Biochemist: The target is a DUF1330 domain-containing protein from Mesorhizobium: MHLVQILLPRSDNAGEPFAKEDFDRVKDELANTFKGVTAYFRTPAEGVWREGKESDMDEIVIFEVMTEEVDLPDWRRRRAELERRFRQDEIIIRYLPIALV

The starting minibinder is: SGRRKREVFKAIMREMYDEARDLVRREYGRNRRIRRLARRYMKRVMRGIRALVDALDDESDDPPSEDEREAFRALLRRLLLAAIALAVANA

The two are predicted to dock like this:
Amino acid sequence: MHLVQILLPRSDNAGEPFAKEDFDRVKDELANTFKGVTAYFRTPAEGVWREGKESDMDEIVIFEVMTEEVDLPDWRRRRAELERRFRQDEIIIRYLPIALV
Amino acid sequence: SGRRKREVFKAIMREMYDEARDLVRREYGRNRRIRRLARRYMKRVMRGIRALVDALDDESDDPPSEDEREAFRALLRRLLLAAIALAVANA
């Protein structure tokens, strides 16, 4: 069992927030193939960036899916599509082993 | 008021960011550290400029003049090139 995390920016390169619909489409696309799709917003950890300023520079949306196997060719295709759609040069998709109780 | 001016400046921001990103890929594409630092510094520039654009208030809703657009492009170009130079220096 693996947890796959997809890290997407909250805003475009001009600082304009992406619409909720843009993230809803990502969730729906993942739900067509995977079970247990969850999305949440995350501000980078305080220790990594200074807290003052109320900056949103590194706000991200994290999508999580659980899957028994990680099909790397499929995830590379999904990453390339998301990079094009969200106009990002490099999107992080990462995975780690998990066990369910 | 000033909505049209802000929207035009945001479009220019996207254009100039893409231009700077393409420069980084052409000149430093094989150096991941430079690419990541440049992206980080360039995004800091964009965030700061966006705050200024959001604060614009104009008595009319006229689009920015050609001179205003060109001055804004020139400003962004200088700032984004400086961000790239800093990334190279700190890589």
């Amino acid at each position: 069992m693996h947890l796959v995390q997809i890290l997407l920016p909250r805003s475009d390169n001009a600082g304009e927030p992406f619409a909720k619909e843009d993230f809803d489409r990502v969730k729906d696309e993942l739900a067509n193939t995977f079970k247990g799709v969850t999305a949440y917003f995350r501000t980078p950890a305080e220790g990594v960036w200074r807290e003052g300023k109320e900056s949103d520079m590194d706000e991200i949306v994290i999508f999580e899916v659980m899957t028994e196997e990680v099909d790397l060719p499929d995830w590379r295709r999904r990453r390339a599509e998301l990079e094009r759609r969200f106009r990002q040069d490099e999107i992080i998709i990462r995975y780690l082993p998990i066990a369910l109780v | 008021s000033g909505r049209r001016k802000r929207e035009v400046f945001k479009a220019i921001m996207r254009e100039m960011y893409d231009e700077a990103r393409d420069l980084v890929r052409r000149e430093y594409g094989r150096n991941r550290r430079i690419r990541r630092l440049a992206r980080r510094y360039m995004k800091r520039v964009m965030r700061g400029i966006r705050a200024l654009v959001d604060a614009l208030d104009d008595e009319s809703d006229d689009p920015p003049s050609e001179d205003e657009r060109e001055a804004f492009r020139a400003l962004l170009r200088r700032l984004l090139l400086a961000a790239i130079a800093l990334a190279v220096a700190n890589a």

Structural biologist: All the structures and binding effects we discuss are computed predictions, not laboratory measurements.

Biochemist: Does Met13→Arg/Leu23→Glu/Ala85→Glu in the binder impair binding?

Structural biologist: No, predicted binding is left intact. Residue 13 trades packing against target Ala14 for a hydrogen bond to its backbone and a salt bridge with target Glu16. Binder Lys10 loses its own bridge there, perhaps cancelling the gain. Neither new glutamate makes steady contact. The starting design remains the parent, which only an improvement replaces.

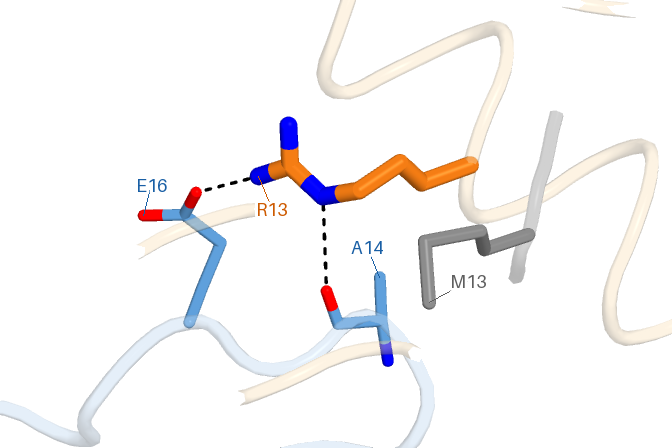
Met13→Arg beside target Ala14 and Glu16, with the old side chain gray, the new one orange and target residues blue. These views use one predicted model apiece and draw its polar contacts as dashes; the description keeps to bonds found in a majority of the models.

Biochemist: What happens to binding in the Arg35→Leu/Lys43→Arg/Arg50→Glu variant?

Structural biologist: It is predicted to fall sharply, with no reliable placement. In the parent, Lys43 hydrogen-bonds to target Gln88 and Arg50 pairs with target Glu16. Glutamate at 50 might repel that acid, though this step cannot isolate it.

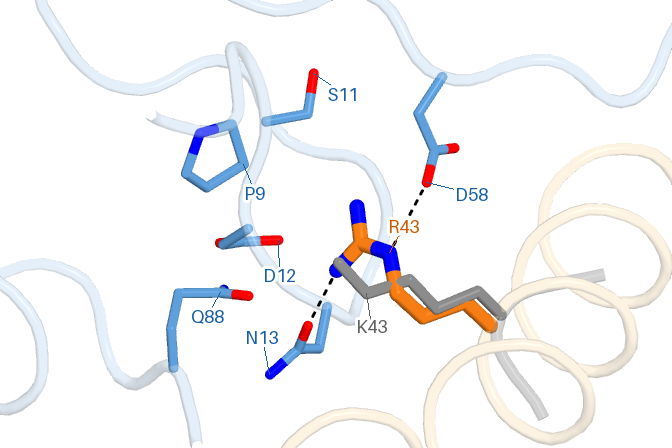
Lys43→Arg near target Asn13, Asp58 and Gln88.

Biochemist: Does Met46→Ala compromise binding relative to the parent?

Structural biologist: Yes, it compromises predicted binding, and the pose becomes uncertain. Met46 only grazes target Asn13 and Ala14, so its contacts hardly explain the loss.

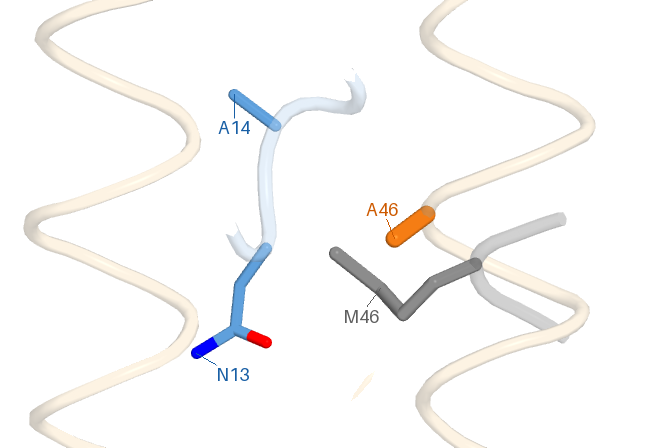
Met46→Ala beside target Asn13 and Ala14.

Biochemist: True or false: Arg32→Ile/Arg39→Thr/Met46→Asn would outperform the parent.

Structural biologist: False, they are predicted to tie. Asn46 gains a hydrogen bond to target Asn13's backbone, Thr39 loses a faint contact with target Gln88, and residue 32 still just brushes target Glu90.

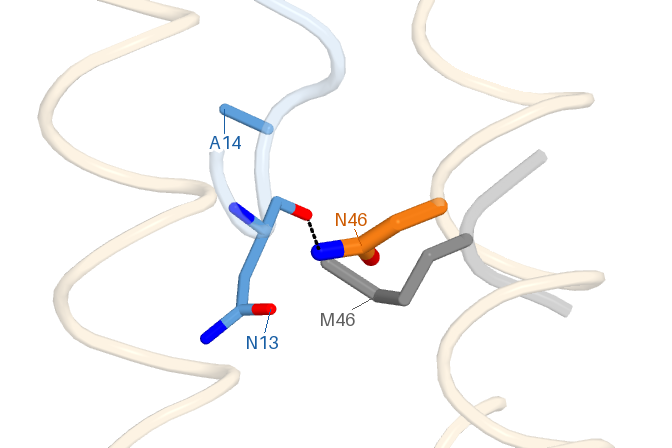
Met46→Asn beside target Asn13 and Ala14.

Biochemist: What happens when the binder carries Glu7→Arg/Lys10→Arg/Met42→Lys?

Structural biologist: Predicted binding improves greatly, making this the parent. Lys42 forms a salt bridge with target Asp89 where methionine had no steady contact, and binder Tyr17 gains a hydrogen bond to the same acid. Arg10 keeps the bridge to target Glu16, while Arg7 has no steady partner. Extra positive charge plausibly suits these acidic loops, but no single mutation can claim the credit.

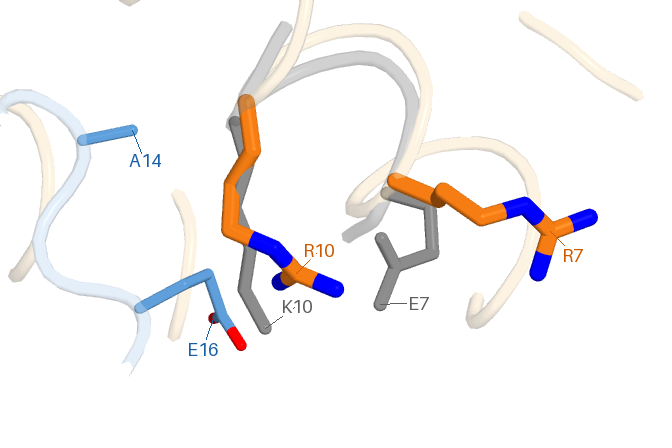
Lys10→Arg and Glu7→Arg with target Ala14 and Glu16.

Biochemist: Does Arg14→Pro/Arg21→Lys/Arg25→Asp impair binding?

Structural biologist: Yes, predicted binding is severely impaired, leaving no dependable pose. The parent's Arg14 pairs with target Asp12, while Arg21 and Arg25 hydrogen-bond to the target backbone at Arg87 and Gln88. Proline may also distort the binder's first helix.

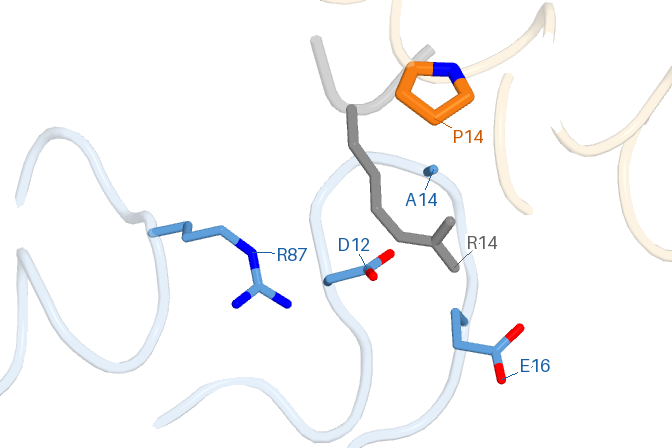
Arg14→Pro near target Asp12 and Ala14.

Biochemist: What happens to binding in the Arg14→Tyr/Lys42→Met/Arg44→Gln variant?

Structural biologist: It is expected to go down. Tyr14 replaces the salt bridge to target Asp12 with a hydrogen bond, and Met42 loses the bridge to target Asp89, which binder Tyr17 also releases. Gln44 gains a backbone hydrogen bond at target Ser55, apparently too little compensation.

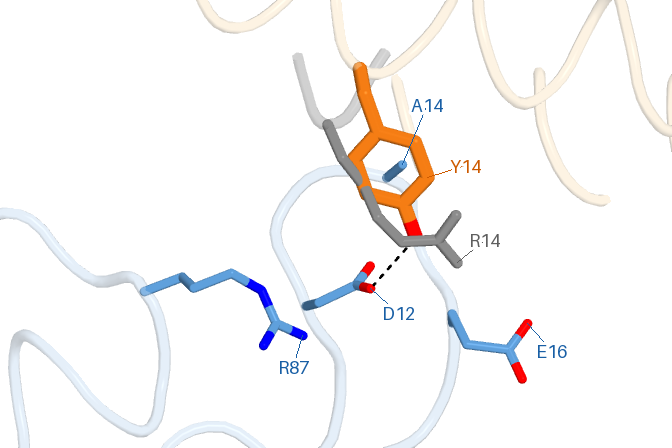
Arg14→Tyr near target Asp12 and Ala14.

Biochemist: Does Arg21→His/Arg35→Lys/Arg44→Ala compromise binding?

Structural biologist: Yes, the predicted loss is large, and placement is uncertain. Of the three replaced arginines, only Arg21 engages steadily, lying against target Arg87 and Asp89. Histidine may lack its reach.

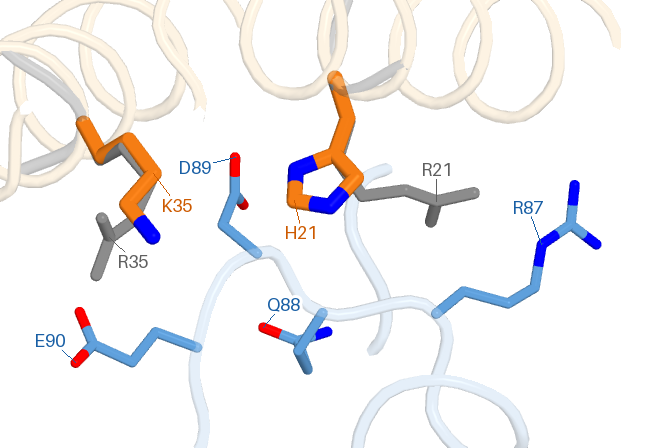
Arg21→His and Arg35→Lys, laid onto the parent's pose, near target Arg87, Asp89 and Glu90.

Biochemist: True or false: Met46→Tyr would outperform the parent.

Structural biologist: False, it is predicted to underperform badly, without a settled pose. Met46 merely skims target Asn13, but a bulky ring might crowd that loop. With alanine also worse and asparagine tolerated alongside other mutations, medium size may fit best.

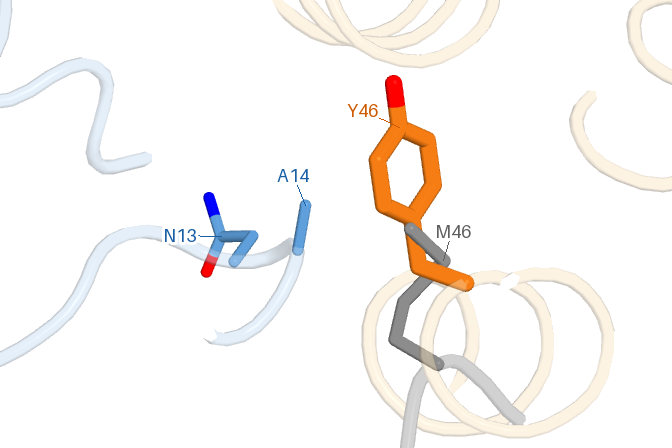
Met46→Tyr beside target Asn13 and Ala14.

Biochemist: What happens when the binder carries Arg21→Trp/Arg39→His/Arg40→His?

Structural biologist: Modelled binding deteriorates. Trp21 keeps arginine's packing against target Arg87 and Asp89 and adds Arg84 and Gln88, but His39 loses a salt bridge to target Asp56. Residue 40 stays unengaged. Broader packing may not repay the lost charges.

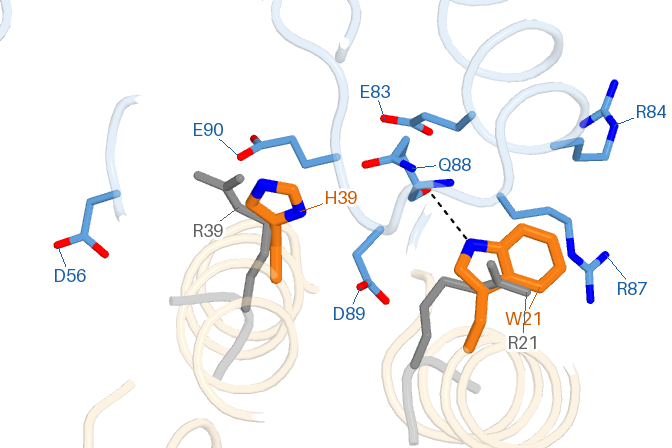
Arg21→Trp and Arg39→His with target Asp56, Arg84, Arg87 and Asp89.

Biochemist: Does Arg21→Gly impair binding?

Structural biologist: Yes, predicted binding suffers heavily. Glycine loses the hydrogen bond and packing at target Arg87 and scarcely reaches Asp89, while binder Arg25 lets go of target Gln88. This lone mutation suggests that position 21 needs a long side chain.

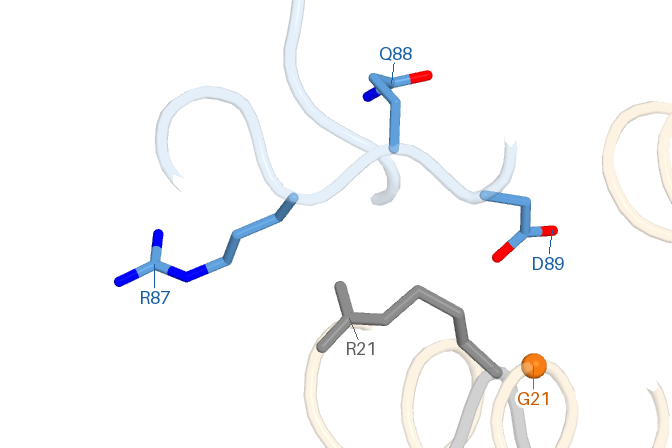
Arg21→Gly near target Arg87, Gln88 and Asp89.

Biochemist: What happens to binding in the Asp18→Tyr variant?

Structural biologist: It is predicted to drop steeply, with no trustworthy pose. Asp18 forms a salt bridge with target Arg87 that tyrosine cannot, so even this largely acidic site seems to want a negative partner here.

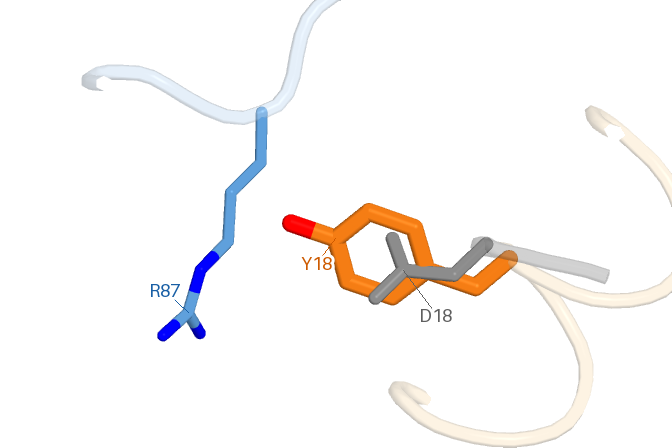
Asp18→Tyr beside target Arg87.

Biochemist: Does Arg39→Phe/Lys43→Glu/Arg50→His compromise binding?

Structural biologist: Yes, severely in the prediction, which finds no clear pose. In the parent, Arg39 and Arg50 pair with target Asp56 and Glu16, and Lys43 hydrogen-bonds to target Asn13 and Gln88. Removing three positive charges and adding an acid probably spoils the charge match.

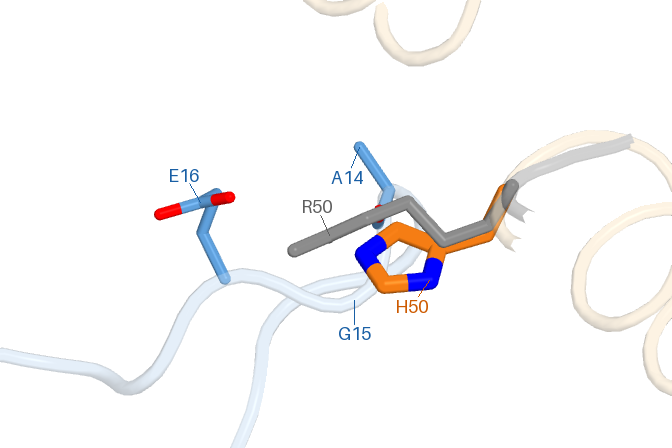
Arg50→His, laid onto the parent's pose, near target Ala14, Gly15 and Glu16.

Biochemist: True or false: Tyr17→Asn would outperform the parent.

Structural biologist: False, it is expected to bind far worse, and its placement is unclear. Tyr17 rests against target Asn13 and Asp89 and hydrogen-bonds to the latter. Asparagine is probably too small to span both loops.

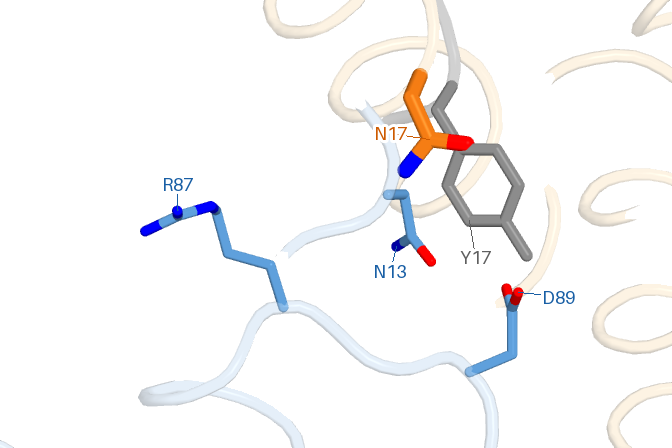
Tyr17→Asn near target Asn13, Arg87 and Asp89.

Biochemist: What happens when the binder carries Arg10→Trp/Arg39→Lys/Arg44→His?

Structural biologist: Computed binding deteriorates sharply, with no convincing pose. Tryptophan cannot reproduce Arg10's salt bridge to target Glu16, and lysine may miss Arg39's partner, target Asp56. Arg44 has no steady contact to lose. The individual effects remain unresolved.

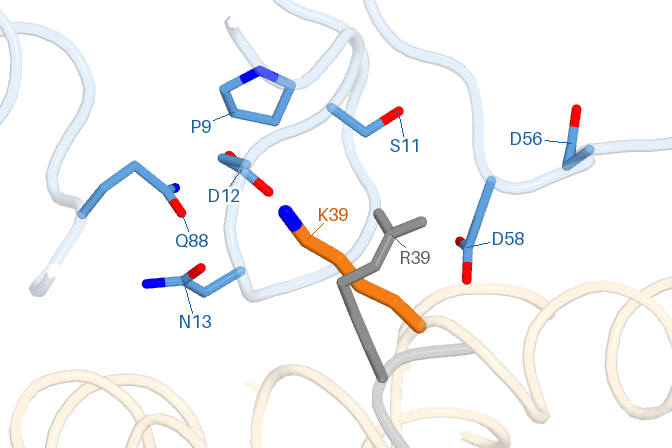
Arg39→Lys near target Asp56, Asp58 and Gln88.

Biochemist: Does Tyr17→Asn/Arg36→Ala/Lys43→Arg impair binding?

Structural biologist: Yes, predicted binding is greatly impaired and the pose is doubtful. The parent's Arg36 only grazes target Glu90, while Lys43 bonds to target Asn13 and Gln88. Tyr17→Asn, damaging by itself, could account for this step.

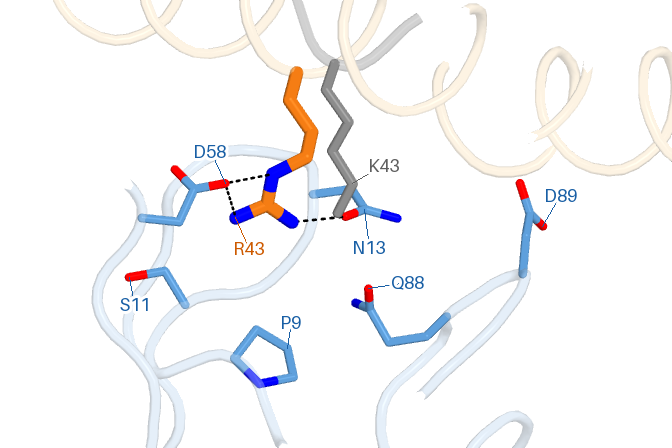
Lys43→Arg near target Asn13, Gln88 and Asp89.

Biochemist: What happens to binding in the Arg39→His variant?

Structural biologist: It is predicted to go down. Histidine still lies against target Asp89 but gives up the salt bridge to target Asp56, forming no hydrogen bond in return.

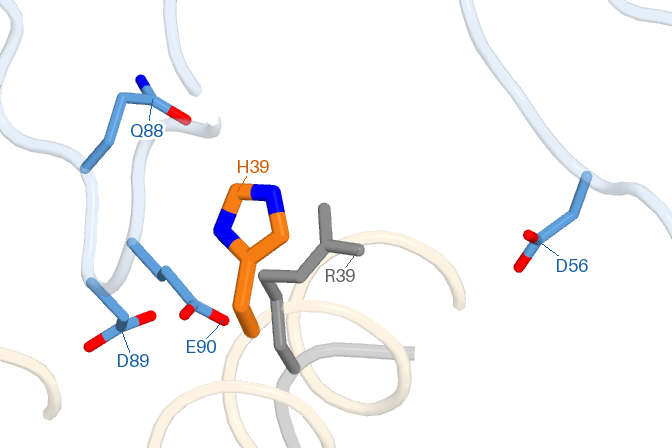
Arg39→His near target Asp56, Asp89 and Glu90.

Biochemist: Does Arg39→Gln compromise binding relative to the parent?

Structural biologist: No, it is a predicted improvement and becomes the parent. Glutamine also gives up target Asp56, but keeps the packing and hydrogen-bonds to the backbone of target Asp89 and Glu90. Its flexible amide may reach groups that histidine's ring cannot, so hydrogen-bond geometry seems to matter more than charge here.

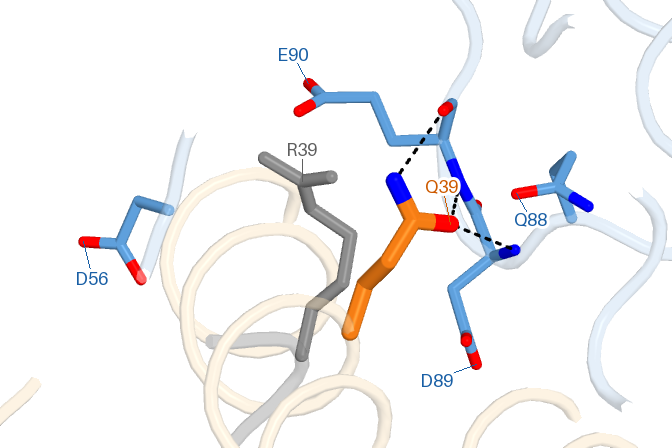
Arg39→Gln near target Asp56, Asp89 and Glu90.

Biochemist: True or false: Asp18→Tyr/Arg36→His/Lys43→Leu would outperform this parent.

Structural biologist: False, it is predicted to fall far short, with no reliable placement. The replaced residues form salt bridges with target Arg87, Glu90 and Asp58, respectively. Asp18→Tyr is harmful alone, so the other mutations' share is unclear.

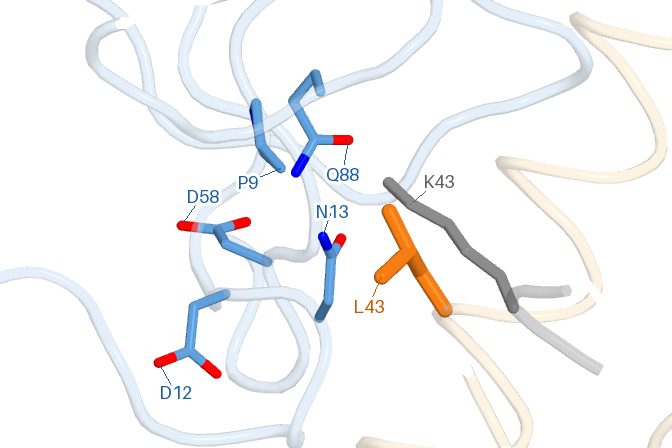
Lys43→Leu near target Asn13, Asp58 and Gln88.

Biochemist: Which design is best overall?

Structural biologist: The one carrying Glu7→Arg/Lys10→Arg/Arg39→Gln/Met42→Lys. It has a confidently modelled interface and is predicted to bind far better than the start: SGRRKRRVFRAIMREMYDEARDLVRREYGRNRRIRRLAQRYKKRVMRGIRALVDALDDESDDPPSEDEREAFRALLRRLLLAAIALAVANA

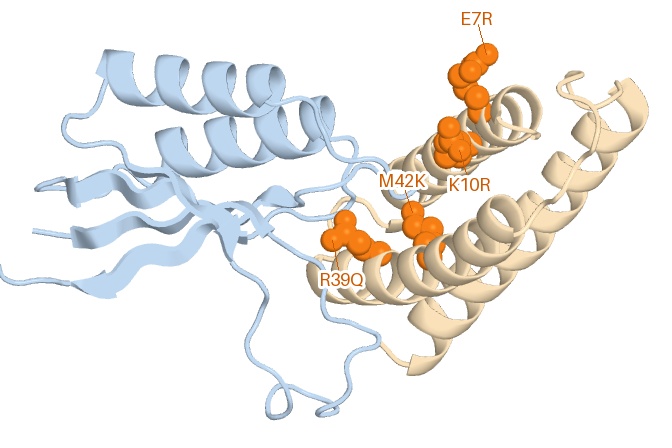
The final complex, with the target pale blue, the binder pale orange and side chains differing from the start as orange spheres.

Biochemist: What does this target want from a binder?

Structural biologist: The predictions favor two helices presenting mostly positive side chains to the target's acidic loops. On the binder's first helix, single mutations give the clearest support to a long arginine at 21, a loop-spanning tyrosine at 17 and an aspartate at 18 facing target Arg87. Binder Arg10 and Arg14 add bridges to target Glu16 and Asp12.

On the second helix, they favor glutamine at 39 for bonding to the target backbone, and a medium-sized residue at 46. Binder Lys42, Lys43 and Arg50 pair with target Asp89, Asp58 and Glu16, although their value is inferred only from combined mutations.

The predictions argue against stripping or reversing those paired charges, shortening 17 or 21, placing histidine at 39, or putting alanine or tyrosine at 46.